The antibody Fv in this study covered a surface made mostly of loops on PaaE, a subunit of bacterial ring-1,2-phenylacetyl-CoA epoxidase. That surface included a stretch rich in serine and cysteine, a hydrophobic patch and scattered acidic side chains.

Target sequence: MLKNATLVVTLDGQMTTIDWKADELLLDALQAAGLNPPYSCRSGSCGACICTVESGDVEMRHNEVLDETDLAAGLVLACQSVARSSQVTVIF

Starting heavy and light chains: VH: QVQLQQPGAELVKPGASVKLSCKASGYTFTSYEMHWVKQRPGRGLEWIGRIIPSIEYIAYNEKFKSKATLTVDKPSSTAYMALSSLTSADSAVYYCARWDDRDGSGFMYWGQGTTLTVSS VL: QAVVTQESALTTSPGETVTLTCRSSTGAITDDHIVNWVQEKPDHLFTGLIGGISNRAPGVPARFSGSLIGDKAALTITGGQTEDEAIYFCALDYKARYVFGGGTKLTVL

Here is the predicted structure of the unmutated complex.
């Protein structure tokens, strides 16, 4: 059973700590907390929701945008990411 | 308000390199994307690439991947595009354009363009 | 490589409604796509009109609207004015990379 994670996100230069529920998409967690992150397609096929994982682990359900170099740099699609560690830090 | 300042003209010789600048003001530079677009007479607009300054994500049009290099200098709120191995086909007007999808603005704000002339 | 196709030229009259279209070579344009419409006036004066399929940019007159019509994106100018004479480009995002259409020259007579 996956456990909830602590998410620290920087968006527009402001840092917020929120609860990230088990199997919840990163984009949904941010929106439920009242943040306005960029997004469009929600399917992993556009580049609107790109962000960086600074620490922790996530898994993407689908990715048509980011190549191996991007992934190695810590880039992920917020609309497709679920937490895979107890703490995750993200920058937009 | 929002302004994107570009030099009006650059004159360079074939085989040289040039670094085009786009100085942003009137908004928080790291909250928006910067895109670059090429325009030649009769050939419409060609999208060159994008950079997200906060995370430095860069994507290129495949046609320009070996020609263009996008960078930013966050302290000066300036985006740059370097063009290498210049030929006459690179003579064009080059624009920077700010992009965002959160308030509907899209490509609302453009620089006035830099006219690049590659001539011997 | 995706190709984005627009009418090369359209003519309208003041007060008339005109619709410009934008077609993708990769298939139908849907709600999952990011579409932008950009206006070019003389001396390289560019401005964005529509971000996304239908989101009007701040300060853009209400006569400009974006939509999907069949498998195409569309820009409709309802009650066109003489100052709307310009070149209109659509741009589509394909996997974080944009492709511009060839542009439609709109003449208002």
């Amino acid at each position: 059973m996956l456990k909830n994670a602590t998410l620290v996100v920087t968006l527009d230069g402001q840092m917020t700590t929120i609860d990230w529920k088990a199997d919840e998409l990163l984009l949904d967690a941010l929106q439920a907390a009242g943040l306005n992150p960029p997004y469009s397609c929600r399917s992993g096929s556009c580049g609107a929701c790109i962000c960086t994982v600074e620490s922790g682990d996530v898994e993407m359900r689908h990715n048509e945008v980011l190549d191996e170099t991007d992934l190695a740099a810590g880039l992920v699609l917020a609309c497709q990411s679920v937490a895979r560690s107890s703490q995750v830090t993200v920058i937009f | 308000q929002v302004q994107l300042q570009q030099p009006g003209a650059e004159l360079v010789k074939p085989g040289a390199s040039v670094k085009l600048s786009c100085k942003a003001s009137g908004y928080t530079f790291t909250s928006y994307e910067m895109h670059w677009v090429k325009q030649r007479p009769g050939r419409g607009l060609e999208w060159i690439g994008r950079i997200i300054p906060s995370i430095e994500y860069i994507a290129y049009n495949e046609k320009f991947k070996s020609k263009a290099t996008l960078t930013v200098d966050k302290p000066s709120s300036t985006a740059y595009m370097a063009l290498s191995s210049l030929t006459s086909a690179d003579s064009a007007v080059y624009y920077c354009a700010r992009w965002d999808d959160r308030d509907g603005s899209g490509f609302m704000y453009w620089g006035q363009g830099t006219t690049l002339t590659v001539s011997s | 490589q995706a190709v984005v196709t627009q009418e090369s030229a359209l003519t309208t009259s003041p007060g008339e409604t005109v619709t410009l279209t934008c077609r993708s070579s990769t298939g139908a344009i849907t709600d999952d796509h990011i579409v932008n419409w950009v206006q070019e006036k003389p001396d390289h004066l560019f401005t964005g009109l529509i971000g996304g399929i239908s989101n009007r940019a701040p300060g853009v007159p209400a006569r400009f609207s974006g939509s999907l019509i069949g498998d195409k994106a569309a820009l409709t100018i309802t009650g066109g004015q003489t100052e709307d004479e310009a070149i209109y480009f659509c741009a589509l995002d394909y996997k974080a990379r944009y492709v511009f259409g060839g542009g439609t020259k709109l003449t208002v007579l």

All structures and binding outcomes here were predicted by computation, and none came from an experiment. Residues are numbered sequentially along each chain, not by an antibody scheme. Each mutant was built from and compared with the reference, meaning the best design up to that point.

## Mutant 1: heavy 33 and light 32

The predicted effect of heavy Glu33Leu with light Asp32Leu was much weaker binding. The glutamate in CDR-H1 had only grazed target Gly47, and the aspartate in CDR-L1 target Cys41. With leucines there, no reliable pose emerged. Such faint contacts did not explain the loss, and neither edit could be blamed alone.

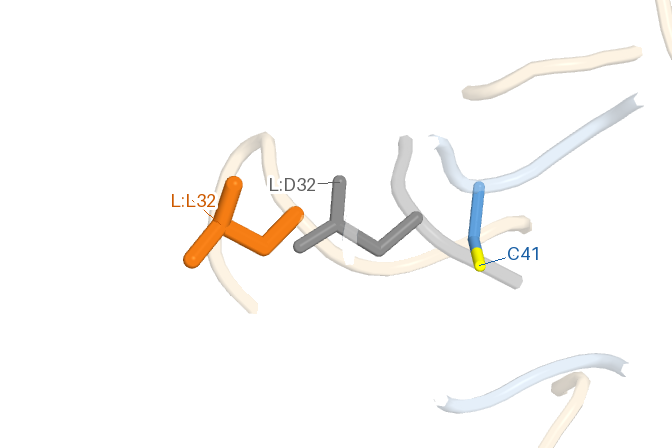
Light Asp32Leu is shown near target Cys41, with the old side chain gray, the new one orange and the target blue. Throughout, dashed lines are the polar contacts of just the one model drawn; the text counts only contacts that most of the models share.

## Mutant 2: heavy 57

Predicted affinity after heavy Tyr57Asn was greatly reduced. This CDR-H2 tyrosine had rested against target Ile50, Asp70 and Leu75, whereas the mutant could not be placed with confidence. Asparagine is polar but has no broad ring, so it probably left the hydrophobic patch poorly covered.

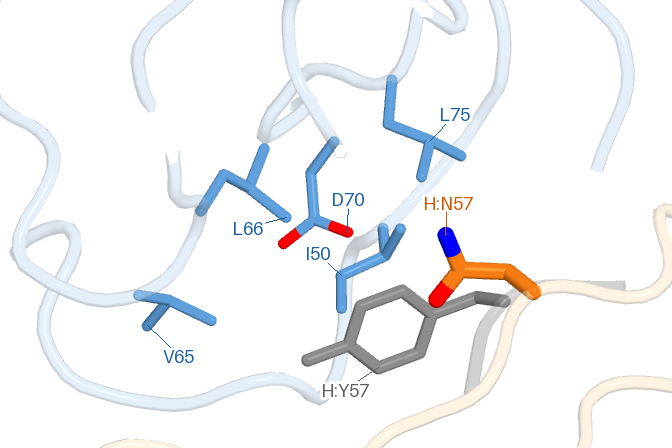
Heavy Tyr57Asn is overlaid on the reference pose near target Ile50, Asp70 and Leu75.

## Mutant 3: heavy 57 and light 93

Heavy Tyr57Pro with light Asp93Ser yielded a binder expected to grip far less firmly than the reference. The aspartate, in CDR-L3, had brushed target Cys46 and Gly47, and the mutant had no dependable pose. Proline removed the tyrosine ring and may also have strained the backbone, though its effect could not be separated from the serine's.

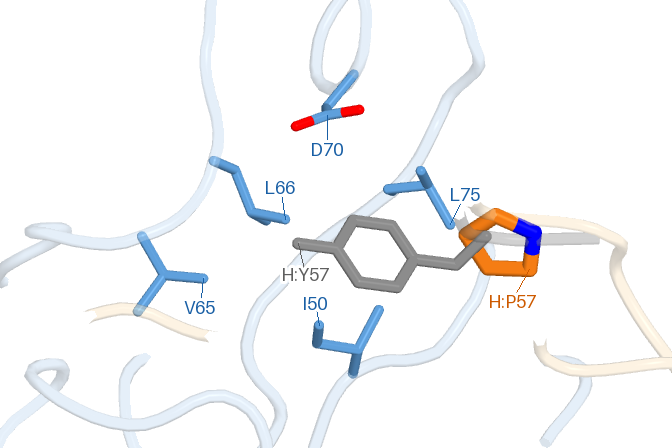
Heavy Tyr57Pro is laid onto the reference pose beside target Ile50, Asp70 and Leu75.

## Mutant 4: heavy 102

Heavy Arg102Met was predicted to weaken binding sharply. The CDR-H3 arginine had formed a salt bridge with target Asp12 and lain along target Asn36, Pro37 and Pro38. No convincing complex was found with methionine, which is long and flexible but uncharged. This suggested that arginine's charged, hydrogen-bonding tip mattered.

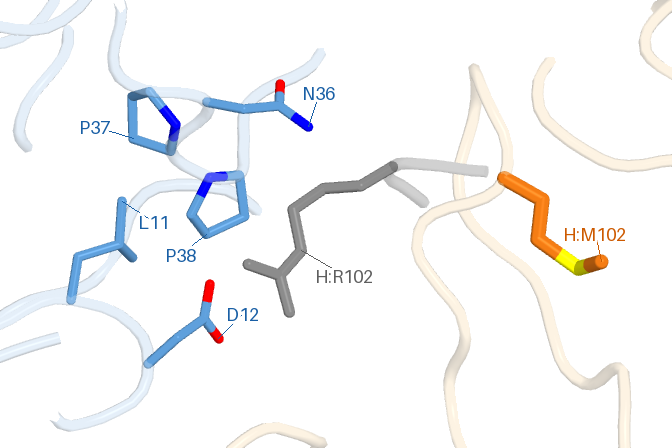
Heavy Arg102Met is superimposed on the reference pose near target Asp12, Asn36, Pro37 and Pro38.

## Mutant 5: heavy 52 and light 32

Computed affinity after heavy Ile52Tyr and light Asp32Met was much lower. In CDR-H2, the isoleucine had skimmed target Ile50, and the tyrosine also reached target Pro38 and Phe92, all lightly. The methionine traded a glancing contact with target Cys41 for packing against target Ser43, while light Lys95 lost target Glu64. The larger side chains may have disturbed the overall fit.

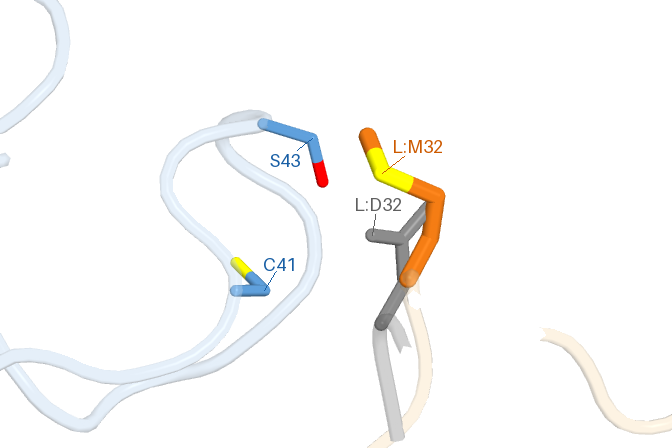
Light Asp32Met is shown with target Cys41 and Ser43.

## Mutant 6: heavy 57 and light 93

Heavy Tyr57Ala with light Asp93Glu gave a binder modelled to hold the target far more loosely. Its position on the target was uncertain. Glutamate lengthened an acid that had scarcely met target Cys46 and Gly47, and alanine removed the ring that had covered target Ile50 and Leu75. The result fitted a need for that ring, although the light edit could have contributed.

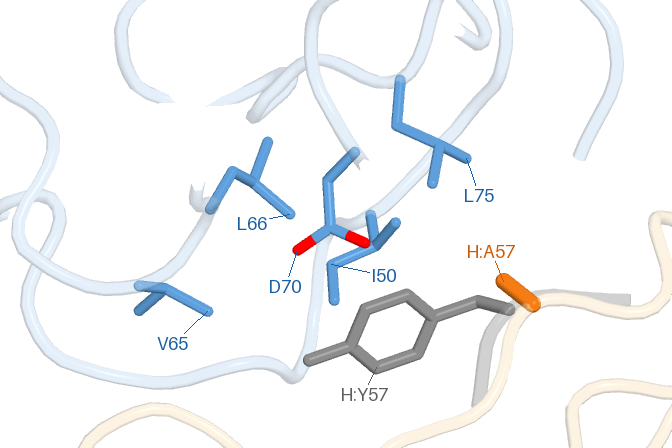
Heavy Tyr57Ala is placed on the reference pose near target Ile50, Asp70 and Leu75.

## Mutant 7: heavy 57

The expected effect of heavy Tyr57His was weaker binding. Histidine stayed against target Leu75 and hydrogen-bonded to target Asp70, but gave up target Ile50. Elsewhere, heavy Trp99 and Asp101 gained contacts, while heavy Ile55 and light Lys95 lost some. The penalty was milder than with asparagine, suggesting that a small aromatic ring did part of tyrosine's job.

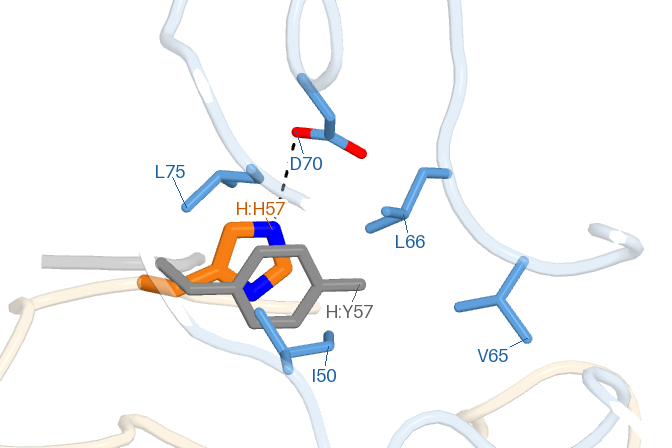
Heavy Tyr57His is shown among target Ile50, Val65, Leu66, Asp70 and Leu75.

## Mutant 8: heavy 50 and 55

Predicted affinity after heavy Arg50Asn and Ile55Phe, both in CDR-H2, fell steeply. The arginine had just reached target Gly47, and asparagine made no lasting contact. Phenylalanine kept the isoleucine's packing on target Ile50, Cys51, Leu75 and Phe92 but lost Thr52 and Ile91. Heavy Tyr57 also slipped off target Asp70. Either the added bulk or the lost charge could have been responsible.

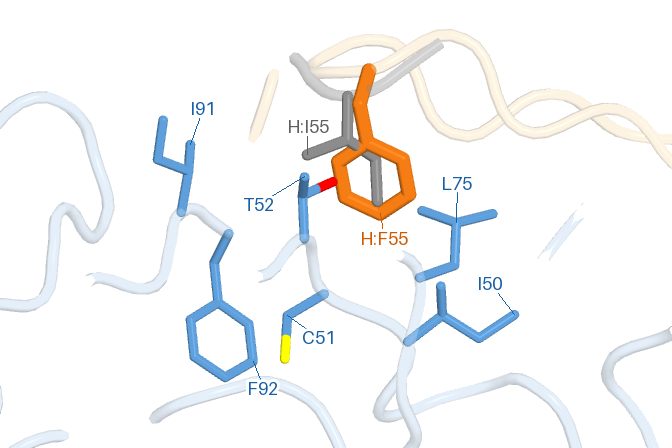
Heavy Ile55Phe is shown with target Ile50, Cys51, Thr52, Leu75, Ile91 and Phe92.

## Mutant 9: heavy 50 and 54

Heavy Arg50Lys with heavy Ser54Asp produced a binder expected to grip less firmly. Lysine grazed target Gly47 as arginine had. The CDR-H2 serine had hydrogen-bonded to the backbone of target Phe92, whereas aspartate only brushed that residue and target Ile91. A negative charge may have suited this spot poorly, and a new backbone hydrogen bond between light Ala96 and target Cys46 apparently did not compensate.

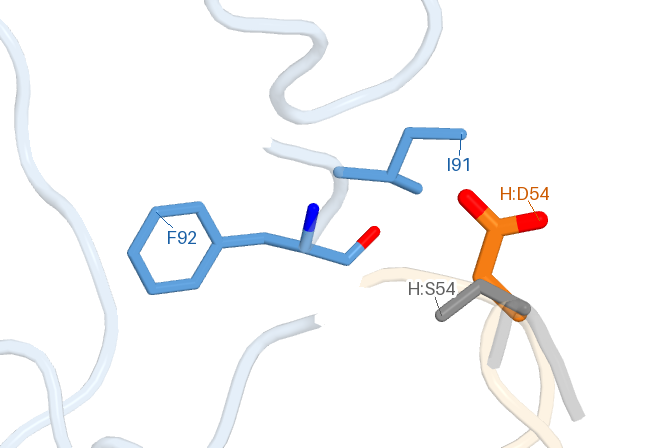
Heavy Ser54Asp is shown beside target Ile91 and Phe92.

## Mutant 10: heavy 31

Heavy Ser31Arg was predicted to strengthen binding, and this mutant became the reference. The CDR-H1 serine had hydrogen-bonded to target Asp12. Arginine both packed against that aspartate and formed a salt bridge with it, a pairing of opposite charges that plausibly drove the gain.

The wider interface shifted too. Heavy Arg50 hydrogen-bonded to the backbone of target Cys46, heavy Asp101 bonded to target Ser40, and heavy Trp99 met target Ala48. Heavy Ser54 lost its hydrogen bond, and heavy Ile55 left target Cys51 and Leu75.

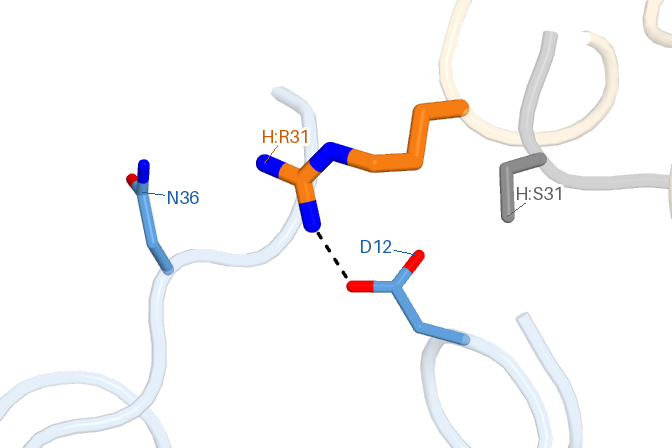
Heavy Ser31Arg is shown with target Asp12 and Asn36.

## Mutant 11: heavy 55 and light 34

Computed affinity after heavy Ile55Val and light Ile34Val improved, and both edits joined heavy Arg31 in the reference. Heavy position 55 moved its packing from target Ile50 and Phe92 to target Cys51. Light position 34, in CDR-L1, kept target Cys41 and Cys46 but released Ser40, while heavy Arg102 gained packing on target Asn36. Valine is one carbon smaller than isoleucine and may have let the loops settle more comfortably, but neither edit was tested alone.

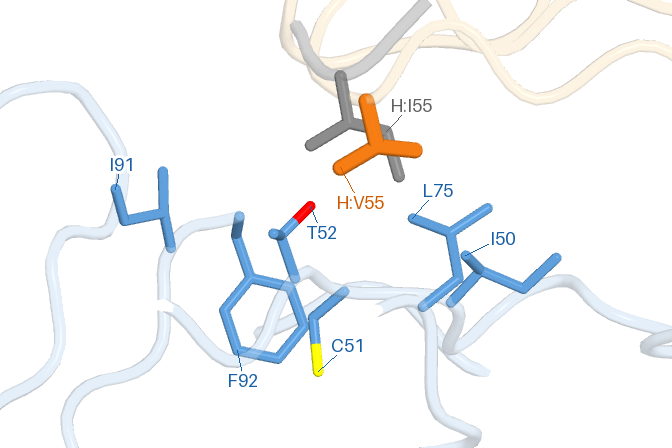
Heavy Ile55Val is shown near target Ile50, Cys51 and Phe92.

## Mutant 12: heavy 57 and 101

Heavy Tyr57Trp with heavy Asp101Asn yielded a binder modelled to hold on less firmly than the new reference. Tryptophan kept the tyrosine's packing on target Ile50, Val65, Leu66 and Leu75, and hydrogen-bonded to target Asp70. In CDR-H3, the aspartate had bonded to and packed against target Ser40, whereas asparagine only skimmed target Tyr39 and Ser40. Heavy Arg102 regained its salt bridge, but light Lys95 lost a backbone bond to target Ser45. The contacts hinted that the asparagine was costly, without proving it.

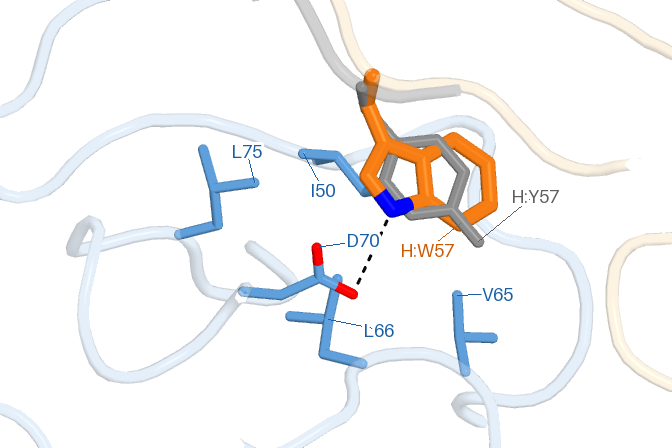
Heavy Tyr57Trp is shown among target Ile50, Val65, Leu66, Asp70 and Leu75.

## Mutant 13: heavy 103

The predicted effect of heavy Asp103Tyr was far weaker binding. This CDR-H3 aspartate had no persistent contact with the target, yet replacing it left no trustworthy pose. Direct contacts offered no explanation, though the aspartate may have helped shape the loop.

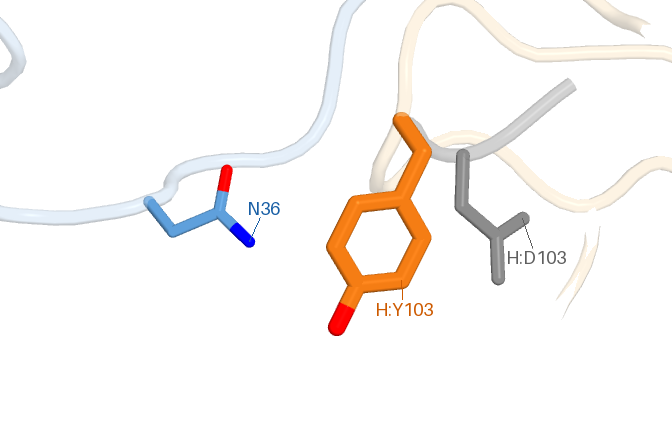
Heavy Asp103Tyr is shown with target Asn36.

## Mutant 14: heavy 101 and 103

Predicted affinity after heavy Asp101Asn and Asp103Tyr was greatly reduced. Asparagine exchanged the aspartate's hold on target Ser40 for packing against target Pro38, and the tyrosine found no steady partner. Heavy Trp99 lost target Ser40 and Ala48, although heavy Ser105 gained a hydrogen bond and heavy Arg102 a salt bridge. Given the previous mutant, the tyrosine alone might have accounted for the drop.

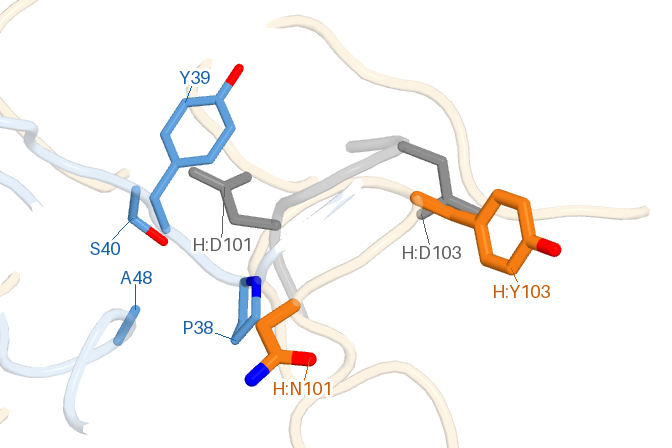
Heavy Asp101Asn and Asp103Tyr are shown with target Pro38, Tyr39, Ser40 and Ala48.

## Mutant 15: heavy 57 and 99

Heavy Tyr57Trp with heavy Trp99Lys gave a binder expected to grip more firmly, and both edits were kept. The new tryptophan again covered the hydrophobic patch and hydrogen-bonded to target Asp70, where tyrosine had only packed. In CDR-H3, lysine made no stable contact in place of the old packing on target Ser40 and Ala48.

Heavy Asp101 left target Ser40, packed against target Ala48 and formed a backbone hydrogen bond with target Tyr39. Heavy Arg102 recovered its salt bridge to target Asp12, while heavy Val55 lost target Cys51. Removing a bulky ring may have let CDR-H3 reseat itself. Since heavy Tyr57Trp had also appeared in a less favorable mutant, the gain could be credited only to the pair.

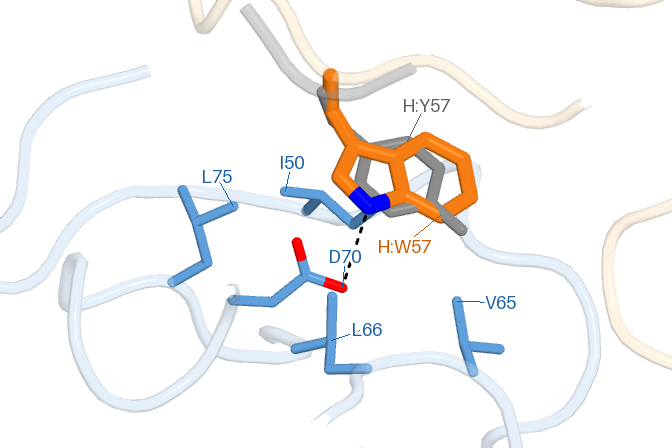
Heavy Tyr57Trp is shown against target Ile50, Val65, Leu66, Asp70 and Leu75.

## The final design

Mutant 15 was the best overall, carrying heavy Ser31Arg, Ile55Val, Tyr57Trp and Trp99Lys with light Ile34Val. It was predicted to bind far better than the starting design, through a confidently modelled interface.

Final sequences: VH: QVQLQQPGAELVKPGASVKLSCKASGYTFTRYEMHWVKQRPGRGLEWIGRIIPSVEWIAYNEKFKSKATLTVDKPSSTAYMALSSLTSADSAVYYCARKDDRDGSGFMYWGQGTTLTVSS VL: QAVVTQESALTTSPGETVTLTCRSSTGAITDDHVVNWVQEKPDHLFTGLIGGISNRAPGVPARFSGSLIGDKAALTITGGQTEDEAIYFCALDYKARYVFGGGTKLTVL

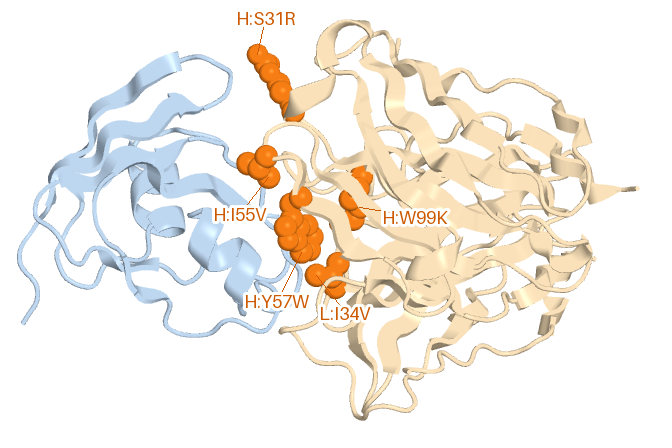
The whole final complex is shown with the target pale blue, the binder pale orange and the side chains changed from the start as orange spheres.

## What this target wanted

The predictions favored arginines at heavy 31 and 102, both pairing with target Asp12. They also favored a large aromatic residue at heavy 57, spanning target Ile50, Val65, Leu66 and Leu75 and, in the final design, hydrogen-bonding to target Asp70. Along the serine- and cysteine-rich loop, light Val34 supplied compact hydrophobic packing, while heavy Arg50 and Asp101 and light Asp32 and Ala96 made hydrogen bonds involving backbone atoms. The valines at heavy 55 and light 34 were supported only as a pair, as were heavy Trp57 and Lys99.

The predictions argued against shrinking heavy 57, removing the charge at heavy 102, or putting tyrosine in place of heavy Asp103, even though that aspartate made no steady contact. More tentatively, because these edits came in pairs, they disfavored aromatic bulk at heavy 52 or 55, an acid at heavy 54, and replacement of heavy Glu33, Arg50 or Asp101 or of light Asp32 or Asp93.